User: What surface does this nanobody cover on its target, a MORN motif-containing protein from Ignatzschineria?

Target: MKKQLLPLLLSLTLIACTHAPDTIRIDQPYLDAQKQIQSLPTDQYQILPNRSIYIGELKSGEATGYGKIIMPDGSRYQGAVKKGLPHGFGRSEISSGEIYEGEHKNGRFEGRGRLILSDGSTFIGTFKDHKVDRGEIFFPDGSRGVSR

Starting nanobody: EVQLLESGGGEVQPGGSLRLSCAASGFTFSSSGMSWYRQAPGKQREWVSTINKDGSIFYAESVKGRFTISRDNAKNTLYLQMSSLRAEDTAVYYCAKERRDGLVPSHGVDGVDYWGQGTLVTVKP

This is the structural model for those sequences.
């Protein structure tokens, strides 16, 4: 395995960022994407500034259109992309187990969306700048909550 | 050691108000999601409200509009202002430290790191 840039990438995700660890956590989806792009034409992928791998449409050399973004920590995105960032409707799978389906703007949750937790709890509502704005939570036991 | 010490419980007439407090120590309060749960006699413990570290606030549907959660990070204290109390609000109320501070609250014991001992709220029939 080459040790150059891949294992040293600091893990800052477009969707969630707590802090960069001393070493980059490499997950199997990222390793699989690295292998996949070795056999793809160069007009079908791009390495993004944070070492994330974009596979999808390029417009004038930019990651723009529909595609997938696979991050070193194993987080994944599929959907609309503009200039290498989630922008428009898409699905984000966060490495901690959460799934967001909905609108994105400049890599952040923005607009209407659905957030599914690993325990099956589901929030449906609006987001602003990656934070819950307004909506309703549905718990697996049938109880409900609201954001304010 | 992590400690969560509730206070402010008591007896109140229907329609009345109470303010619960939870003094926290032994962890970085300002970086933690905090919740209130309650348990009525013979029932399972149920989630009431959550305030996460970024200030986002969530309420169970049954208490929406009547209860207000807040926190004072300088005093390491969580609050629950309860108003328009009803007989069905009678329960032991627990302060809880969430295991993770997510965008939305997780539900149930697996999402709670530490519990307080509880404070009893009794709403007269």
């Amino acid at each position: 395995m080459k040790k150059q840039l891949l294992p040293l990438l600091l893990s800052l995700t477009l969707i969630a960022c707590t802090h960069a660890p001393d070493t980059i956590r490499i997950d199997q989806p990222y390793l699989d994407a690295q292998k996949q792009i070795q056999s793809l034409p160069t007009d079908q992928y791009q390495i993004l500034p944070n070492r994330s791998i974009y596979i999808g449409e390029l417009k004038s050399g930019e990651a723009t259109g529909y595609g997938k973004i696979i991050m070193p920590d194993g987080s994944r995105y599929q959907g609309a992309v503009k200039k290498g960032l989630p922008h428009g409707f898409g699905r984000s799978e966060i490495s901690s187990g959460e799934i967001y389906e909905g609108e994105h703007k400049n890599g952040r949750f923005e607009g209407r969306g659905r957030l599914i937790l690993s325990d099956g709890s589901t929030f449906i509502g609006t987001f602003k700048d990656h934070k819950v704005d307004r909506g309703e939570i549905f718990f697996p036991d049938g109880s409900r909550g609201v954001s304010r | 050691e992590v400690q969560l010490l509730e206070s402010g419980g008591g007896e109140v007439q229907p329609g009345g108000s109470l303010r619960l407090s939870c003094a926290a120590s032994g962890f970085t309060f300002s970086s933690s999601g905090m919740s209130w749960y309650r348990q009525a006699p013979g029932k399972q413990r149920e989630w009431v409200s959550t305030i996460n570290k970024d200030g986002s606030i969530f309420y169970a549907e049954s208490v929406k509009g009547r209860f207000t959660i807040s926190r004072d990070n300088a005093k390491n204290t969580l609050y629950l202002q309860m108003s328009s109390l009803r007989a069905e609000d009678t329960a032991v109320y627990y302060c809880a430290k969430e295991r993770r501070d997510g965008l939305v609250p997780s539900h149930g014991v697996d999402g709670v790191d530490y519990w307080g001992q509880g404070t009893l709220v009794t709403v007269k029939p």

Expert: It covers a largely hydrophobic face of strands, including target Leu115, Phe123, Val132, Ile137 and Phe139, bordered by loops carrying charged residues. Numbering is sequential along each chain, without an antibody scheme. All structures and binding outcomes here are computed, not measured.

User: What does H107V do in the binder's CDR3?

Expert: His107 rests against target Phe139 and Asp141, and its backbone hydrogen-bonds to Asp119. With valine, computed binding goes down sharply. No reliable pose emerges, perhaps because a branched, nonpolar side chain suits this acidic edge poorly.

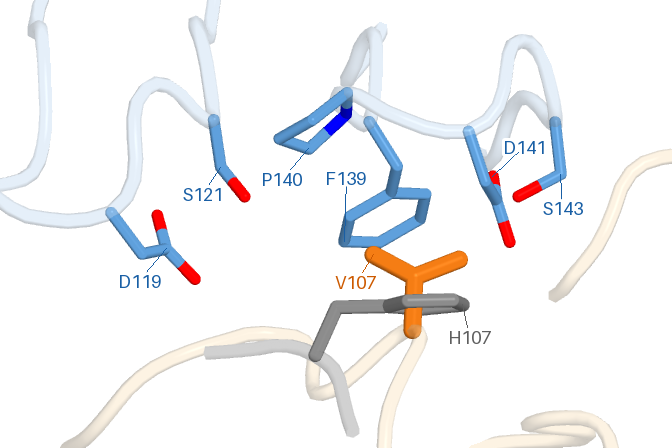
H107V overlaid on the earlier pose, with the old side chain gray, the new one orange, and target residues, including Asp119, Phe139 and Asp141, blue. In every panel, a dashed line is a polar contact in that particular model; the discussion ignores those that don't recur across predictions.

User: And H107N?

Expert: This swap replaces the same histidine, and computed binding holds about level. Asparagine keeps the backbone bond to target Asp119 and lies against Asp119 and Pro140, apparently an even trade. The starting design remains the parent sequence, the best so far, on which the next trial builds.

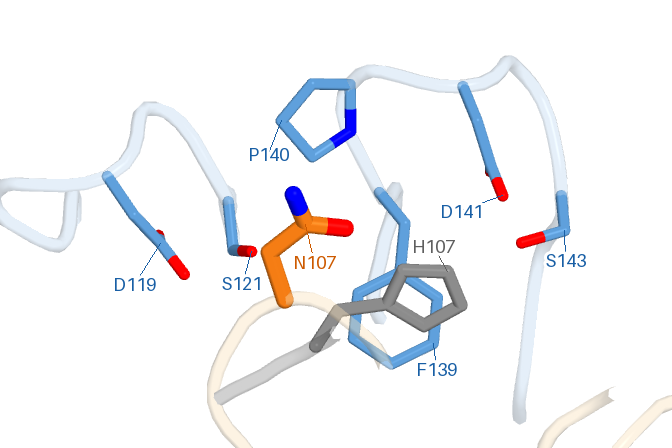
H107N near target Asp119, Phe139, Pro140 and Asp141.

User: What about I57T in CDR2?

Expert: Ile57 shares a backbone hydrogen bond with target Arg148. Computed binding goes up, and I57T joins the parent sequence. Threonine makes the same bond, so the contacts don't explain the gain.

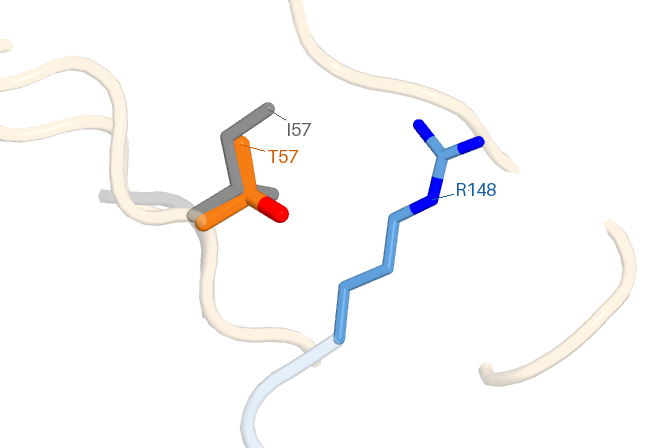
I57T beside target Arg148.

User: How does F58W fare next door?

Expert: Phe58 sits against target Phe123, Val132 and Ser147. The swap sends computed binding far down. Tryptophan keeps those partners and adds Ile137 and Val146, but its larger ring may strain the backbone pairing on either side. Touching more need not mean fitting better.

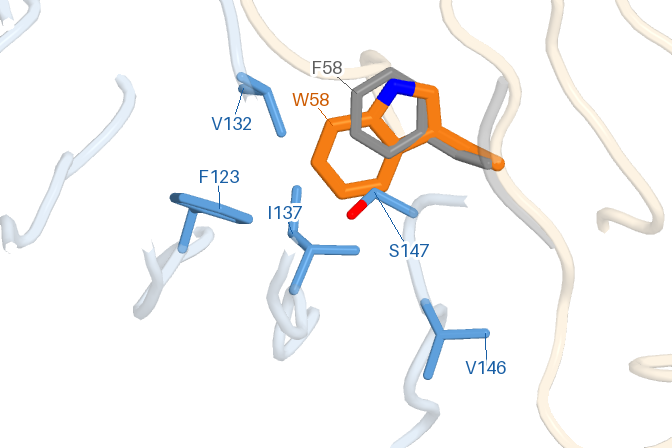
F58W among target Phe123, Val132, Ile137, Val146 and Ser147.

User: What happens with V104Y in CDR3?

Expert: Val104 nestles among target Leu115, Leu117, Phe123 and Ile137. Computed binding goes down steeply, and the nanobody cannot be placed with confidence. Tyrosine is probably too bulky for this hydrophobic spot.

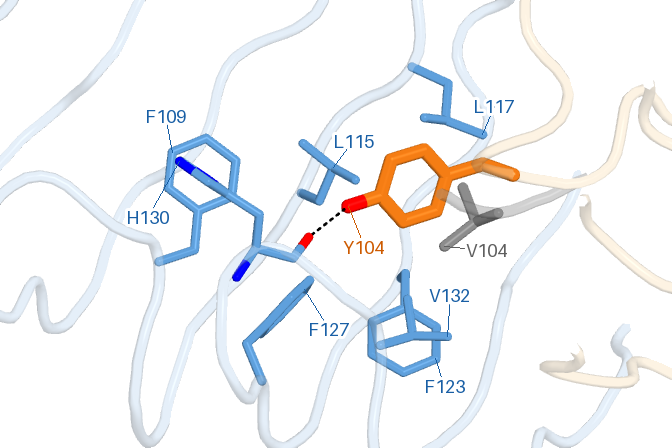
V104Y with target residues including Leu115, Leu117 and Phe123.

User: What does H107N do with Thr57 present?

Expert: His107 still touches target Phe139 and Asp141 and bonds to Asp119. This time computed binding goes up, making the parent sequence I57T+H107N. Asparagine leans on Asp119 and retains the backbone bond. A small polar group plausibly suits this edge, though the contacts leave unclear why it helps only now.

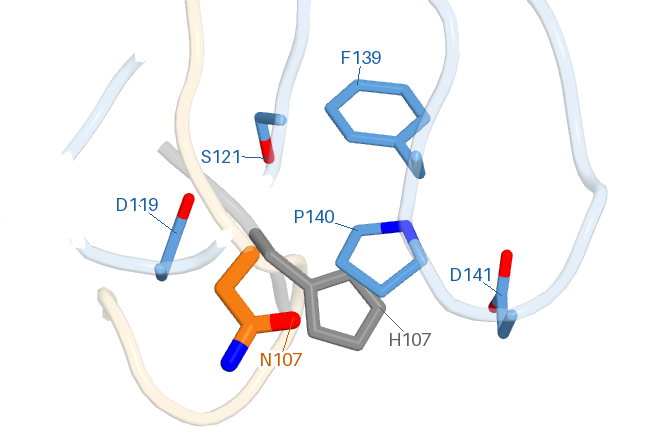
H107N near target Asp119, Ser121, Phe139 and Asp141.

User: And G111S, further along CDR3?

Expert: Gly111 has no persistent contact with the target. Computed binding goes up with serine, so the parent sequence becomes I57T+H107N+G111S. Serine has no steady partner either, and binder Val104 loses touch with target Leu117. The contacts offer no explanation, although replacing flexible glycine might steady the loop.

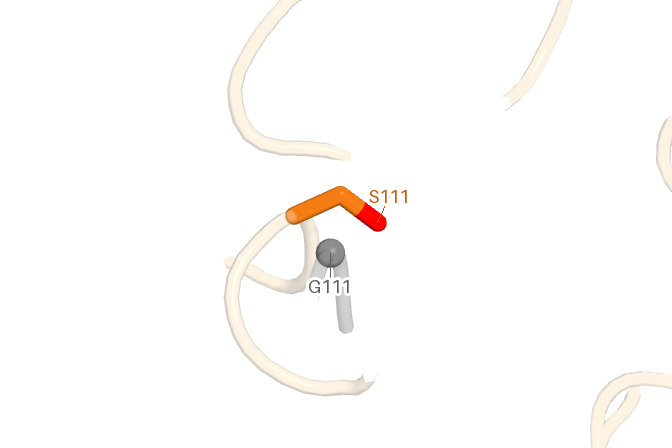
G111S, with no target residue near enough to draw.

User: What does F58S do?

Expert: Phe58 now lies against target Val132, Ile137 and Ser147. Computed binding goes down a long way, with no dependable pose. Small, polar serine presumably leaves that hydrophobic patch uncovered.

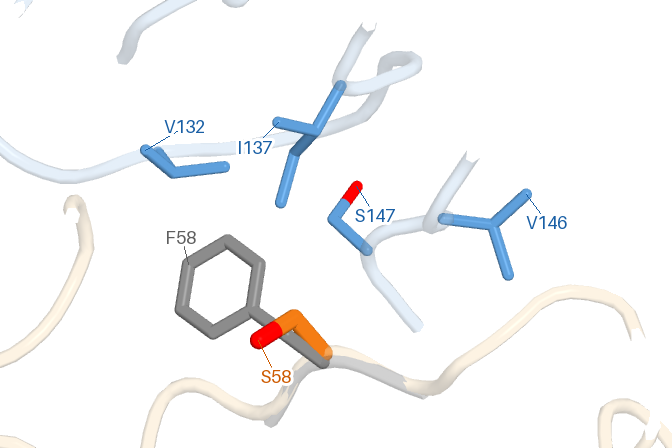
F58S overlaid on the earlier pose, near target Val132, Ile137 and Ser147.

User: And F58L?

Expert: Leucine replaces the same ring over target Val132, Ile137 and Ser147. Again computed binding goes far down, and the placement is uncertain. Taken with tryptophan and serine, this suggests that the site needs phenylalanine's size and flat shape as well as its hydrophobicity.

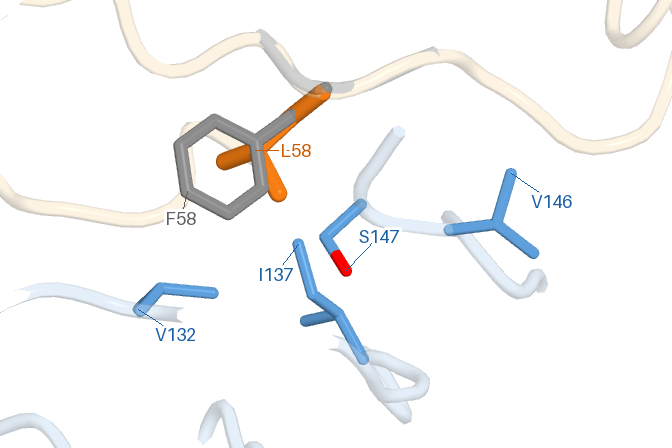
F58L overlaid on the earlier pose, near target Val132, Ile137 and Ser147.

User: How about P105V in CDR3?

Expert: Pro105 touches target Ile137. Valine takes computed binding down sharply, leaving no trustworthy pose. Since valine is similarly small and nonpolar, the loss may come from freeing a backbone that proline's ring restrains.

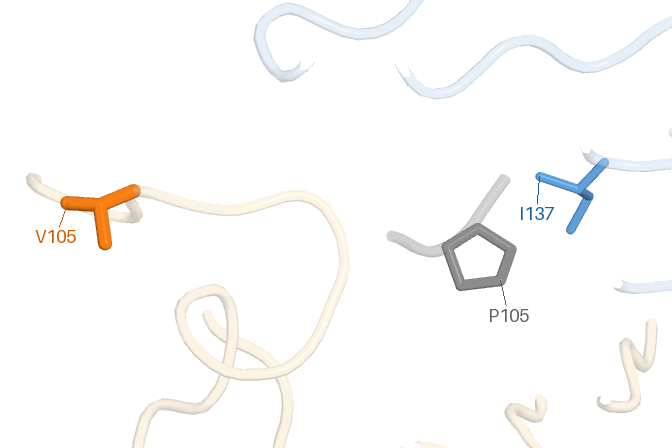
P105V overlaid on the earlier pose, beside target Ile137.

User: What about P105Y?

Expert: This puts an aromatic side chain where proline meets target Ile137. Computed binding goes down heavily. No convincing complex forms in the prediction; tyrosine may both crowd the site and alter the loop's turn.

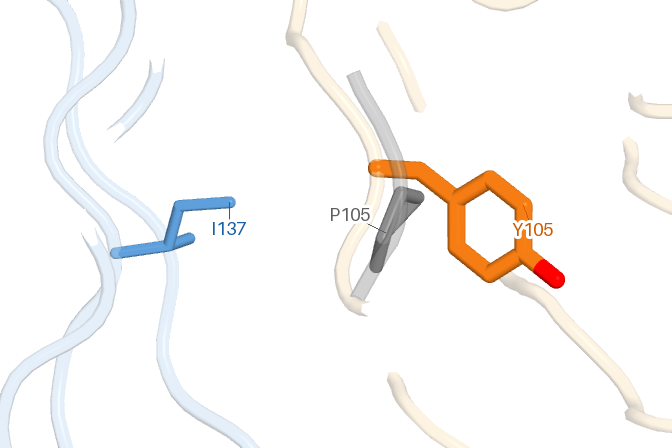
P105Y beside target Ile137.

User: What does V104M do?

Expert: In the parent sequence, Val104 contacts target Leu115, Phe123 and Ile137. Computed binding goes down. Methionine keeps those partners and also reaches Leu117, Ser121 and Thr122. Its flexible chain may be easier to accommodate than tyrosine, yet fit less neatly than compact valine.

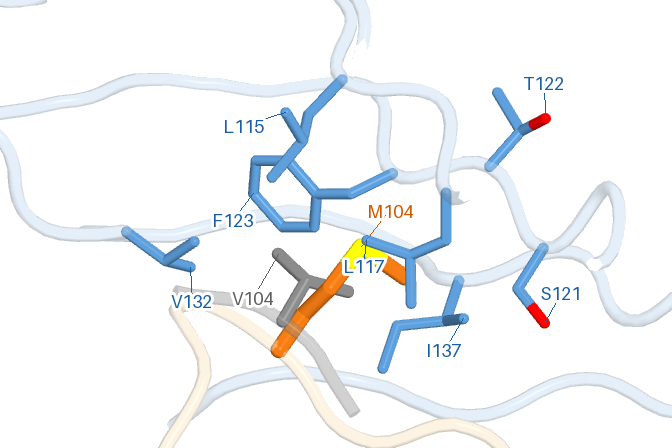
V104M among target Leu115, Leu117, Ser121, Thr122, Phe123 and Ile137.

User: And S56N in CDR2?

Expert: Ser56 only grazes target Val132. Computed binding is essentially unchanged, so the swap is not kept. Asparagine presses against Val132 and hydrogen-bonds to its backbone. Elsewhere, binder Arg100 gains a salt bridge to target Glu98, while binder Val104 trades target Ile137 for Leu117. The cost of pulling polar groups from water may offset the new bonds.

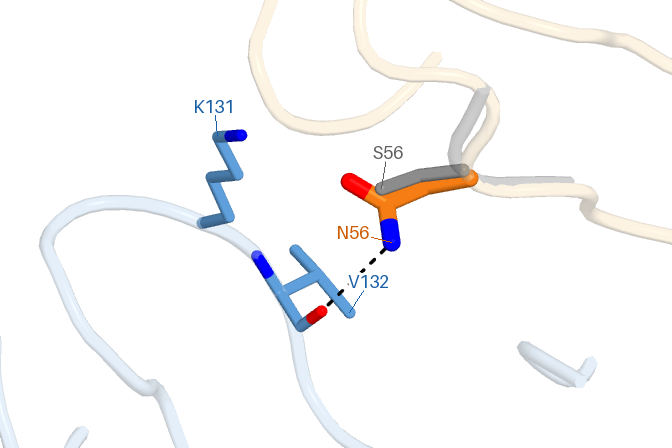
S56N beside target Lys131 and Val132.

User: How does P105I fare?

Expert: Isoleucine replaces the proline resting on target Ile137. Computed binding goes down by a wide margin, without a credible pose. As with valine and tyrosine, the likely cause is losing the bend that proline imposes.

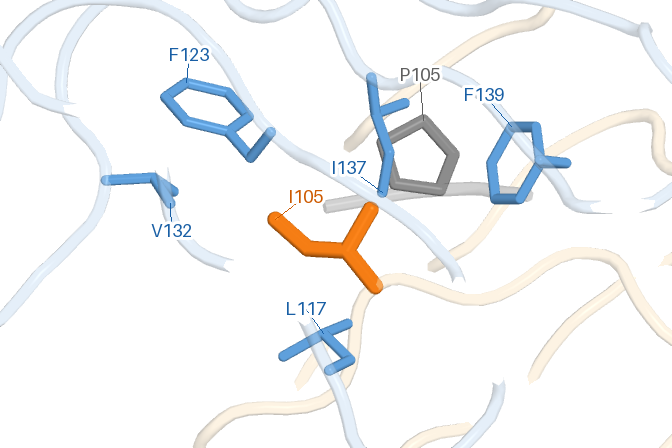
P105I with target residues including Phe123, Ile137 and Phe139.

User: What about L103I in CDR3?

Expert: Leu103 lies against target Phe109, Leu115 and His130. With its isomer, computed binding goes down. Isoleucine keeps Phe109 and Leu115 but loses His130, probably because branching nearer the backbone changes its reach.

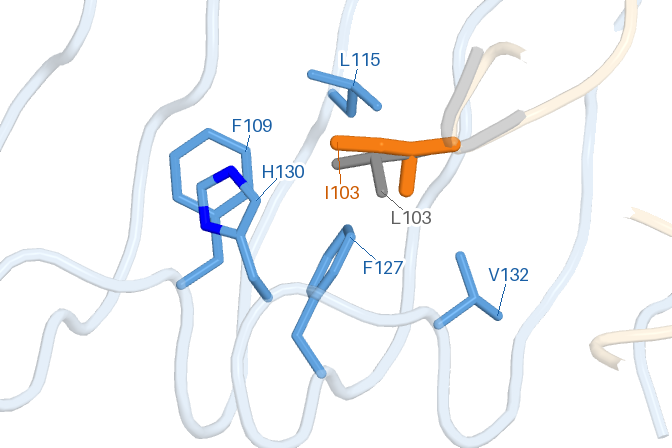
L103I near target Phe109, Leu115 and His130.

User: Which design ranks highest overall?

Expert: It is I57T+H107N+G111S, whose computed binding is far up from the start.

Its sequence: EVQLLESGGGEVQPGGSLRLSCAASGFTFSSSGMSWYRQAPGKQREWVSTINKDGSTFYAESVKGRFTISRDNAKNTLYLQMSSLRAEDTAVYYCAKERRDGLVPSNGVDSVDYWGQGTLVTVKP

Its interface is confidently predicted. In this model, binder Thr57 adds a side-chain hydrogen bond to the backbone of target Arg148. Binder Asn107 touches target Phe139 and hydrogen-bonds to Asp141 and Ser143, so its partners vary between models.

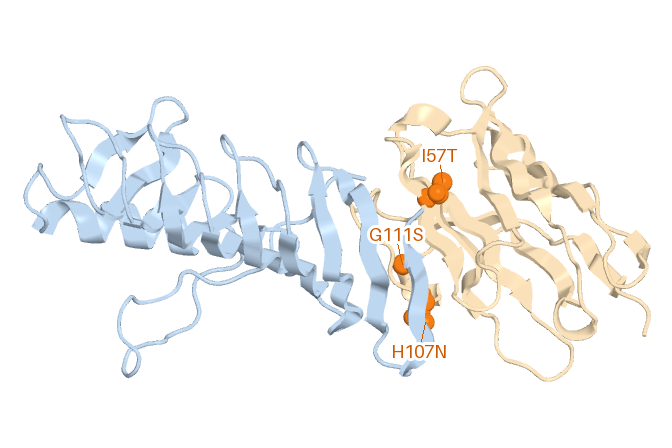
The whole final complex, with the target pale blue, the binder pale orange and side chains that differ from the start as orange spheres.

User: What does this target want from a binder?

Expert: The predictions favor closely fitted hydrophobic side chains alongside backbone pairing, which joins binder Thr57, Tyr59 and Glu61 to target Arg148, Val146 and Arg144, respectively.

On the hydrophobic face, they favor binder Phe58 over target Val132 and Ile137, binder Leu103 reaching target Phe109, Leu115 and His130, compact binder Val104 against target Leu115 and Phe123, and rigid binder Pro105 on target Ile137. Around that core, they prefer small polar binder residues: threonine at 57, asparagine at 107 once Thr57 is present, and serine at 111, despite its lack of steady contact.

They argue against valine at 107, replacing Pro105, or resizing or reshaping binder positions 58, 103 and 104, even when a larger side chain touches more of the target.